# Reading a designed interface on a SocA-like Panacea domain protein

The target is an antitoxin SocA-like Panacea domain-containing protein from Hyphomicrobiales, and the binder is a 64-residue minibinder.

Target sequence: MPRHSPSSIANEFLKRRGSSEYPSQMYIQKLVAIANGWNLAINGEPLVNAAPQAWKNGPVFRQIWDFIKEGGHKGPSCEIADPVTGQIAIAHISGSEQDIIDHVWKKYRNYTPQQLSNLTHQANSPWAYAYFEKGRNAEIDTERTRQYYIKLALAGRSNLAEEQSLSAAGRINAA

Starting binder sequence: MISFDEIDPKKASKKEILEAIEQFLKEHPDMSAKEAIKKMYAKFGERYSKIELFRFLLFLEFRQ

Predicted structure:
């Protein structure tokens, strides 16, 4: 099965962080959601075996929430136990999934919680659609997630002609 | 390092092709994704589908 538990993917980031310092709960939730989004865009498949839910403060994987809510993240590297087995959740990730996780970590490791929120809470985000159109705690749609991260990847290259048109329209209106 | 213009698409490794595409994209920062895929497909279309080249482009843009 190519899809992994949210907790096992969270552990991939906690291992890379390598700190006894506990991250904020929403920090790890957002990293896993971001990694899932990039895997959808680049590898064409979900990274995780569960869709996140749209909570007020961002995307939430219920499995991770339940572990953290009970104070379970007290291990040496804040590793998360699988709730069924009681053992540390382990992902057997492929090389292409490894590439996603490594580059998500490299890209976002130094983002503040607010910068991560700015990415996940944009008005056109899959979170926003679920939260405002479907309701609180609604499942965040997988295809909307894929399209959002495709748009993020292309943001610097698309719309050169559109940007020029918008600049010209702005000058005309100001005149 | 093998340039996009000089690379042999039939003989080069996937890694070499990705490196050539990455350099090409960096040399053309104002090129649209649509135009970039068109040029990539013109060069590599016998070896890679448009979907595969699109995912190469997405990955290379993501990791910058």
């Amino acid at each position: 099965m190519p899809r992994h538990s949210p907790s096992s993917i969270a552990n991939e980031f906690l291992k890379r962080r390598g700190s006894s310092e506990y991250p904020s709960q929403m920090y790890i939730q957002k990293l896993v959601a971001i990694a899932n989004g990039w895997n959808l865009a680049i590898n064409g498949e979900p990274l995780v075996n569960a869709a996140p839910q749209a909570w007020k403060n961002g995307p939430v994987f219920r499995q991770i929430w339940d572990f953290i809510k009970e104070g379970g993240h007290k291990g040496p590297s804040c590793e998360i136990a699988d709730p069924v087995t009681g053992q540390i959740a382990i992902a057997h990730i492929s090389g292409s999934e490894q590439d996603i996780i490594d580059h998500v970590w490299k890209k976002y490791r130094n983002y503040t919680p607010q910068q991560l929120s700015n990415l996940t809470h944009q008005a056109n985000s899959p979170w926003a659609y679920a939260y405002f159109e479907k309701g609180r705690n609604a499942e965040i749609d997988t295809e909307r997630t894929r399209q959002y991260y495709i748009k993020l990847a292309l943001a610097g290259r698309s719309n050169l002609a559109e940007e020029q048109s918008l600049s010209a329209a702005g000058r005309i209106n100001a005149a | 390092m093998i340039s996009f213009d000089e690379i042999d698409p039939k003989k080069a490794s996937k890694k070499e092709i990705l490196e050539a595409i990455e350099q090409f994209l960096k040399e053309h920062p104002d090129m649209s994704a649509k135009e970039a895929i068109k040029k990539m497909y013109a060069k590599f279309g016998e070896r890679y589908s448009k979907i595969e080249l699109f995912r190469f482009l997405l990955f290379l843009e993501f990791r910058q």

The structures and binding effects described here are plausible, but all were computed and none was measured.

The site is a largely apolar surface built from several target helices. W38, A41 and I42 lie on one, and D99, I100, H103, V104 and K107 on another. I150, A153 and L154 form a third patch, with R157 in a loop beside it.

In the starting model, the binder's helix 3 covered most of this surface. F62 packed against W38, I42, H103, V104 and K107; F59 against I42, D99 and H103; and L58 against I150, A153 and L154. F54 sat on L154, R55 on I42 and R63 on H103. E61 formed a salt bridge with R157, which also accepted contacts from L25, H28 and M31. A33, in helix 2, touched L154.

Each variant below was made from the working design, meaning the best one so far.

## 1. S32E/F62S

S32, in a binder loop, made only slight contact with target R157. F62, on helix 3, packed against W38, I42, H103, V104 and K107. The variant replaced them with a glutamate and a serine.

With S32E/F62S, the binder's hold on the target was predicted to loosen greatly, so the starting design remained the working design. The model gave no reliable placement for either new residue. Serine is small and polar, so it probably could not fill the space left by a phenylalanine, though the share due to S32E is unknown.

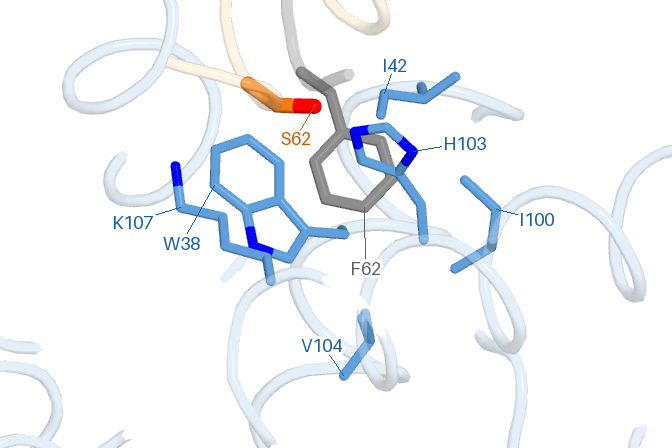
F62S, with the old side chain in gray, the new one in orange and target residues W38, I42, I100, H103, V104 and K107 in blue. In every panel, a dashed line is a polar contact in that particular model; only those that persist from model to model count as bonds in the text.

## 2. L57N

L57, on helix 3, only grazed target L154. The mutation exchanged its apolar side chain for a polar amide.

L57N on the binder: predicted binding was far down against the working design, which stayed in place. No trustworthy pose emerged for N57. So slight a contact does not explain so large a loss.

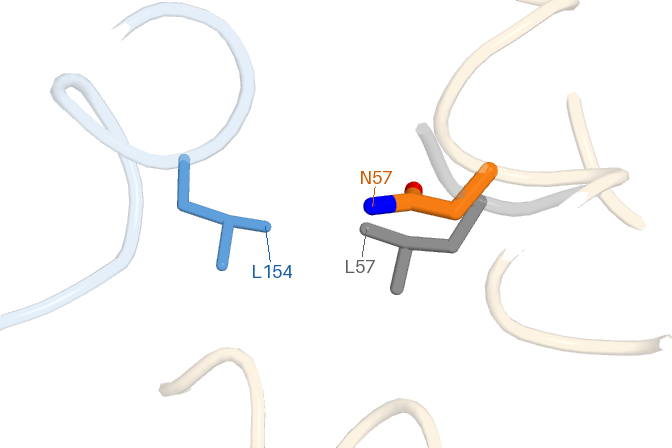
L57N laid onto the earlier design's pose, near target L154.

## 3. F54M

F54, on helix 3, packed against target L154. Methionine is also apolar, but flexible and without a ring.

Engineered into the working design, F54M was predicted to loosen binding, and it was not kept. M54 held no steady contact with the target. A likely reason is that methionine lacks the broad aromatic face of phenylalanine.

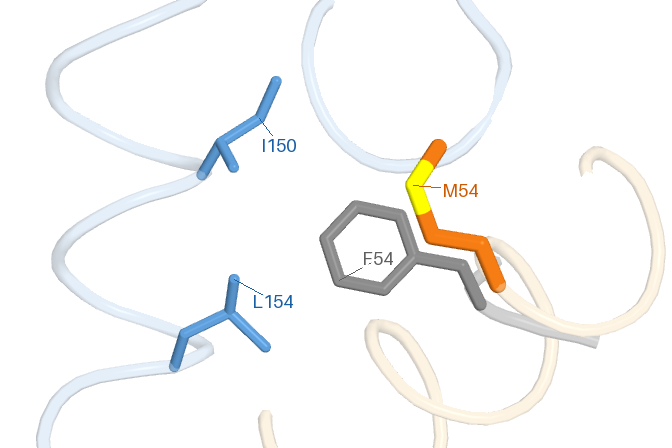
F54M beside target residues I150 and L154.

## 4. L58Q/F59Y

These neighbors on helix 3 covered different patches: L58 packed on I150, A153 and L154, and F59 on I42, D99 and H103. L58Q brought in a polar amide, while F59Y kept the ring and added a hydroxyl.

Adding L58Q/F59Y was expected to make binding much weaker, and the working design did not change. Neither new side chain was placed with confidence. Glutamine's polarity probably suited the apolar patch poorly, but the pair cannot show how much F59Y contributed.

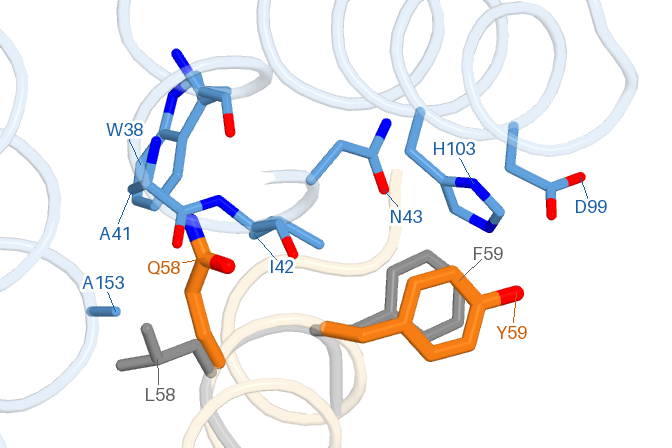
L58Q and F59Y laid onto the earlier design's pose, with target residues W38, A41, I42, N43, D99, H103 and A153.

## 5. R55L/R63K

R55 packed on target I42, and R63, near the end of helix 3, on H103. R55L removed a positive charge; R63K kept the charge on a different side chain.

With R55L/R63K, the binder's grip was predicted to loosen greatly, and the variant was set aside. The model settled on no dependable position for L55 or K63. The contacts do not say which mutation mattered more, or why.

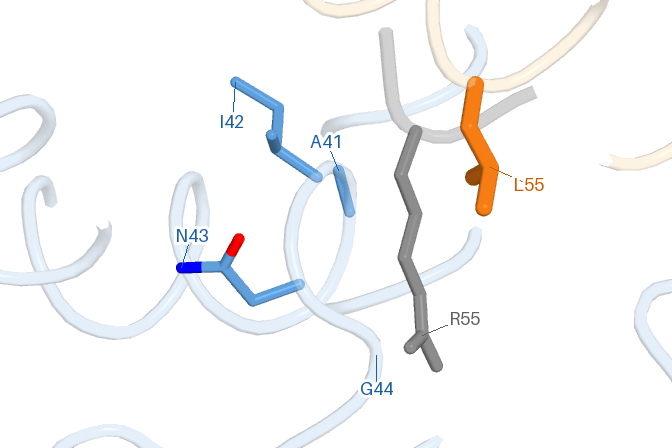
R55L near target residues A41, I42, N43 and G44.

## 6. L58M/F62N

L58 packed on I150, A153 and L154, and F62 on W38, I42, H103, V104 and K107. L58M kept an apolar side chain, whereas F62N replaced an aromatic ring with a small polar group.

L58M/F62N on the binder: predicted binding was far down against the working design, which was retained. Neither replacement had a confident pose. The loss of the ring at 62 is a plausible cause, but L58M was not tested separately.

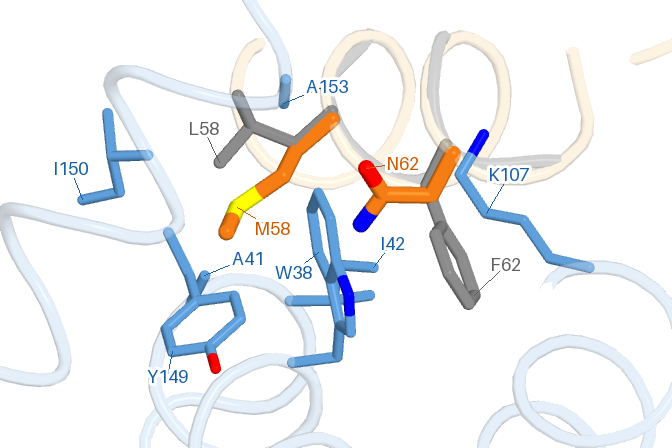
L58M and F62N laid onto the earlier design's pose, with target residues W38, A41, I42, K107, Y149, I150 and A153.

## 7. F54D/F62L

F54 packed on target L154, while F62 covered W38, I42, H103, V104 and K107. F54D introduced a negative charge, and F62L kept an apolar side chain but lost the ring.

Engineered into the working design, F54D/F62L was predicted to loosen binding greatly, and it went no further. The model was unsure where both new residues belonged. A charge facing apolar L154 was probably unfavorable, though F62L may have contributed too.

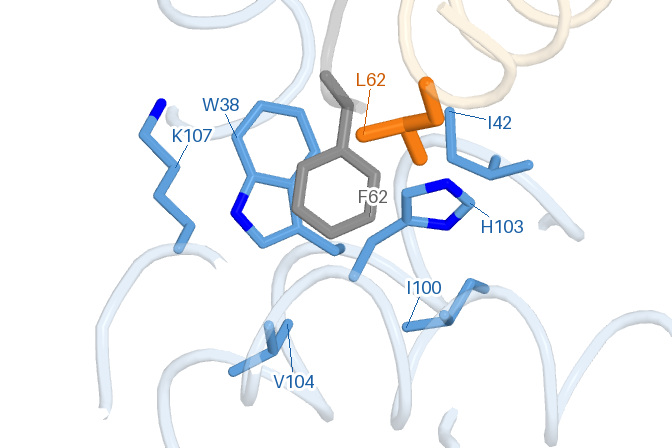
F62L among target residues W38, I42, I100, H103, V104 and K107.

## 8. L25Q

L25, on helix 1, packed on target R157 and also hydrogen-bonded to it through its own backbone. The mutation changed the side chain from apolar to polar.

Adding L25Q was expected to make binding much weaker, so the working design stood. Q25 had no reliable pose. Because a backbone bond does not depend directly on the side chain, the change in polarity may be what mattered.

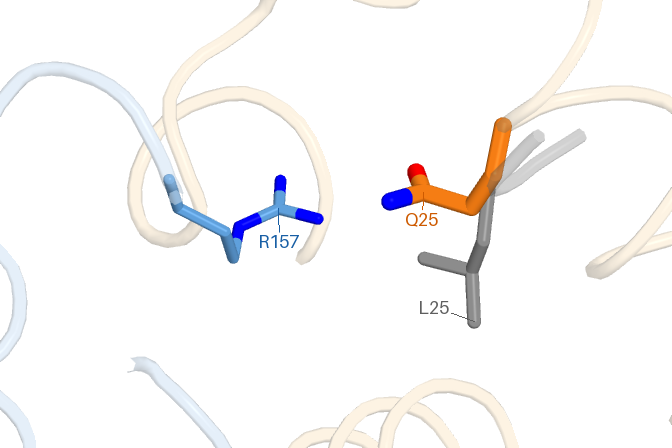
L25Q beside target R157.

## 9. F62Q/R63H

F62 packed on W38, I42, H103, V104 and K107, and its neighbor R63 on H103. F62Q put in a polar amide, and R63H exchanged arginine for a smaller, ring-bearing side chain.

With F62Q/R63H, the binder's hold was predicted to loosen greatly, and neither mutation was carried forward. No confident placement was found for Q62 or H63. Glutamine probably made a poor substitute for an aromatic ring on this surface, but the effect of R63H remains unresolved.

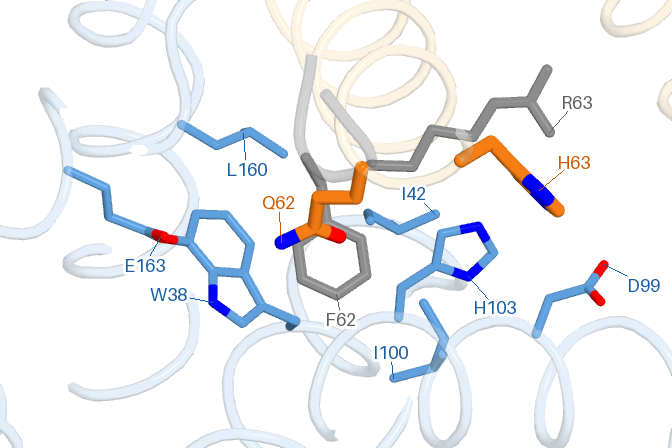
F62Q and R63H near target residues W38, I42, D99, I100, H103, L160 and E163.

## 10. F59W

F59, on helix 3, packed on target I42, D99 and H103. Tryptophan kept the aromatic character and added size.

F59W on the binder: predicted binding was up against the working design, so this variant became the new working design. W59 kept all three contacts and also packed on I100. The larger aromatic surface is the likely reason.

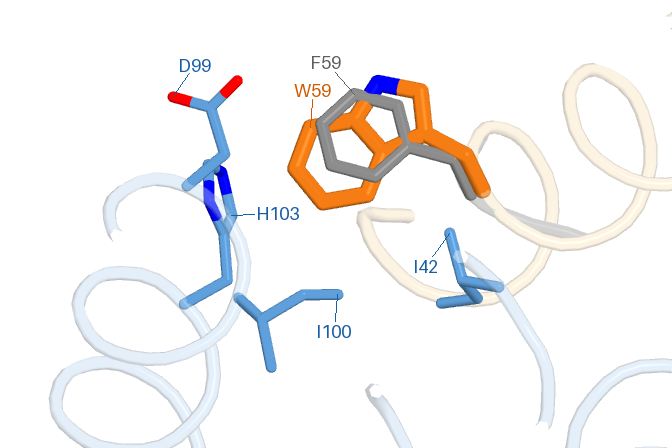
F59W against target residues I42, D99, I100 and H103.

## 11. H28N/F54L

H28, in a loop, hydrogen-bonded to target R157 through its backbone. F54 packed on I150 in the new working design. H28N changed one polar side chain for another, and F54L removed a ring while staying apolar.

Engineered into the working design, H28N/F54L was predicted to loosen binding greatly, and F59W alone was kept. N28 retained the backbone bond, but L54 merely brushed L166. The missing ring at 54 probably contributed, although H28N cannot be excluded.

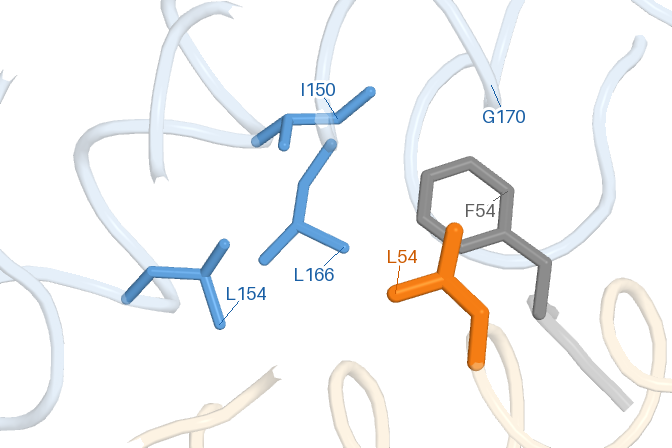
F54L near target residues I150, L154, L166 and G170.

## 12. L58T/E61M

L58 packed on I150, A153 and L154, and E61 formed a salt bridge with R157. L58T brought in a smaller, partly polar side chain, and E61M replaced a charge with an apolar chain.

Adding L58T/E61M was expected to make binding weaker, and the working design was left as it was. T58 packed on A41 and I42 instead. M61 packed on A153, L154 and R157, A33 gained a backbone-to-backbone hydrogen bond with R157, and L57 packed on L154. These gains did not offset the predicted loss, perhaps because threonine offers less apolar surface.

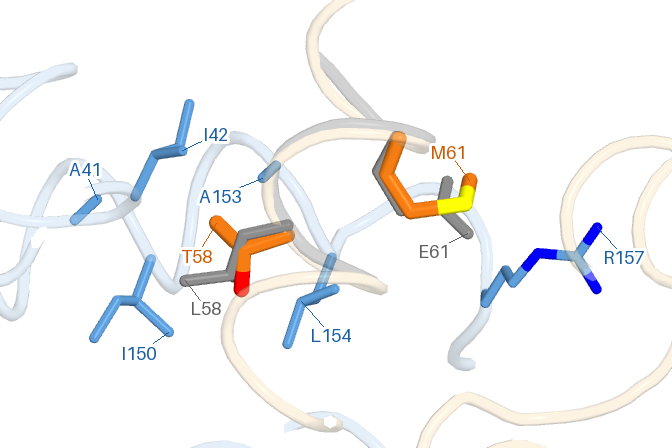
L58T and E61M with target residues A41, I42, I150, A153, L154 and R157.

## 13. L58T

This variant tested L58T without E61M. The leucine again began on I150, A153 and L154.

With L58T, the binder's hold was predicted to loosen, and leucine was kept. T58 again packed on A41 and I42, while L57 packed on L154. The mutation was therefore unfavorable by itself, consistent with threonine's smaller, more polar side chain.

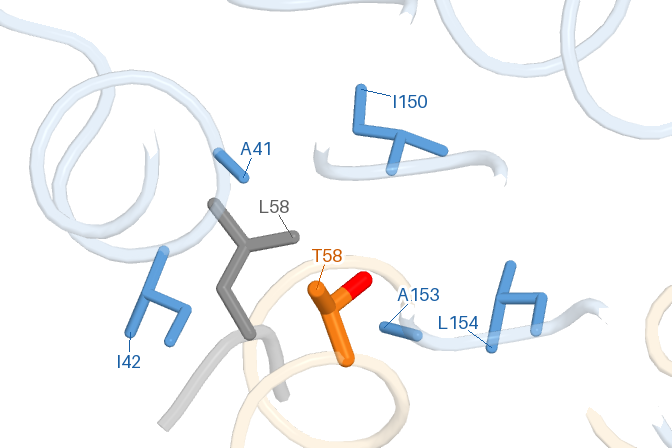
L58T among target residues A41, I42, I150, A153 and L154.

## 14. L58I/F62L

L58 packed on I150, A153 and L154, and F62 on W38, I42, H103, V104 and K107. Both replacements were apolar: L58I changed the side chain's shape, and F62L removed a ring.

L58I/F62L on the binder: predicted binding was far down against the working design, which remained unchanged. Yet I58 packed on W38, A41, I42, A153 and L154, L62 on W38, I42, I100, H103 and V104, and E61 on A153. Contact partners alone do not explain the drop; losing the aromatic ring at 62 may have mattered.

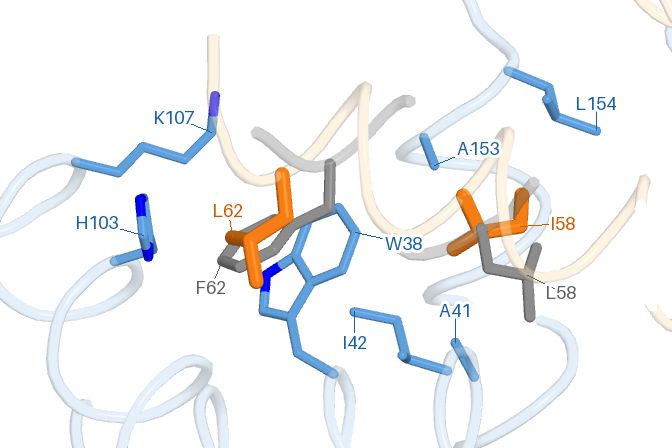
L58I and F62L near target residues W38, A41, I42, H103, K107, A153 and L154.

## 15. R55G

R55, on helix 3, packed on target I42. Glycine removed nearly the whole side chain.

Engineered into the working design, R55G was predicted to loosen binding greatly, so arginine stayed. G55 scarcely reached I42, as expected for a residue with no side chain to extend.

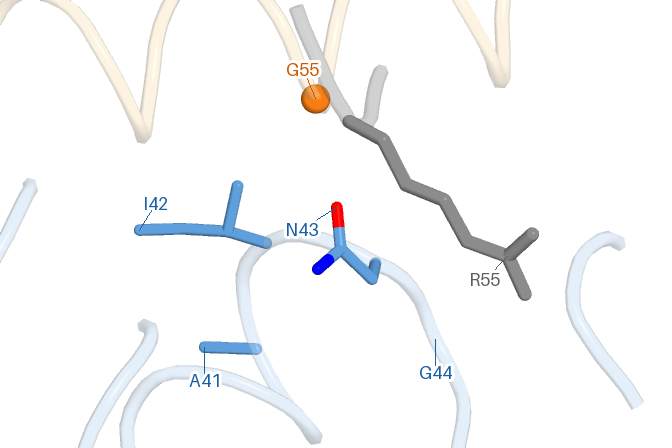
R55G beside target residues A41, I42, N43 and G44.

## 16. D30E/E61L

D30, in a loop, made only faint contact with target S158 and E163. E61 formed a salt bridge with R157. D30E kept the negative charge on a longer side chain, while E61L replaced a charge with an apolar group.

Adding D30E/E61L was expected to make binding tighter, and both mutations were carried forward. E30 had no steady target contact. L61 packed on A153 and R157, and A33 gained a backbone-to-backbone hydrogen bond with R157. Apolar packing at 61 may have made up for the lost salt bridge, but the two mutations were not separated.

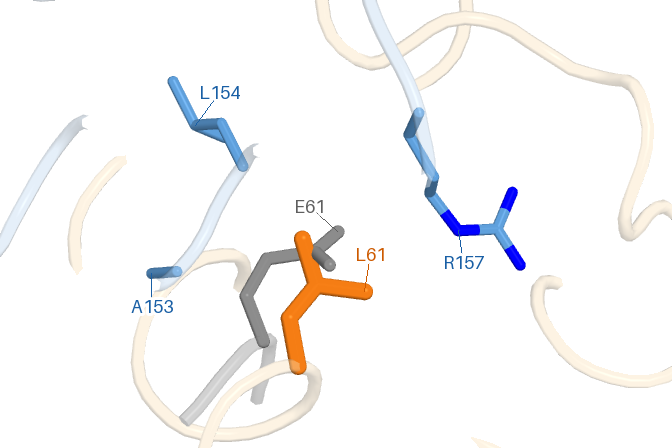
E61L near target residues A153, L154 and R157.

## The final design

The last variant was the best overall. It carries F59W, D30E and E61L, and its binding is predicted to be far better than the starting design's.

Final binder sequence: MISFDEIDPKKASKKEILEAIEQFLKEHPEMSAKEAIKKMYAKFGERYSKIELFRFLLWLLFRQ

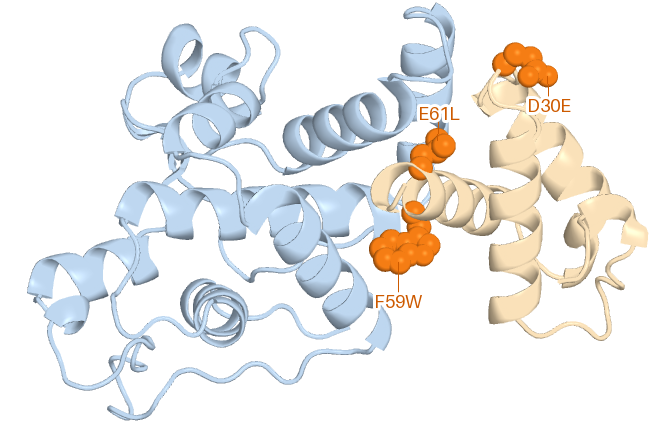
The whole final complex, with the target in pale blue, the binder in pale orange and the side chains that differ from the start as orange spheres.

## What this target wants from a binder

The predictions favor a helix that presents large apolar side chains, especially aromatic ones. Position 59 gives the clearest lesson: tryptophan was predicted to improve on phenylalanine over I42, D99, I100 and H103. Phenylalanine is favored at 62, where serine, asparagine, glutamine and leucine all appeared in much weaker variants, though always alongside another mutation. It is also favored at 54, where methionine alone was unfavorable.

Leucine is the best-supported choice at 58, facing I150, A153 and L154. Threonine alone was predicted to weaken binding there; the other replacements were tested only in pairs. Leucine is also favored at 25 and 57, although the contacts do not explain the importance of 57. At 61, leucine is promising beside A153 and R157, but its benefit is not separated from that of D30E.

Arginine at 55 is worth keeping, since glycine alone was predicted to cost much of the binding. The evidence at 63 is less certain. Overall, the predictions advise against polar replacements on the apolar patches and against trimming the side chains that cover them. They also suggest that gaining a contact does not guarantee tighter binding.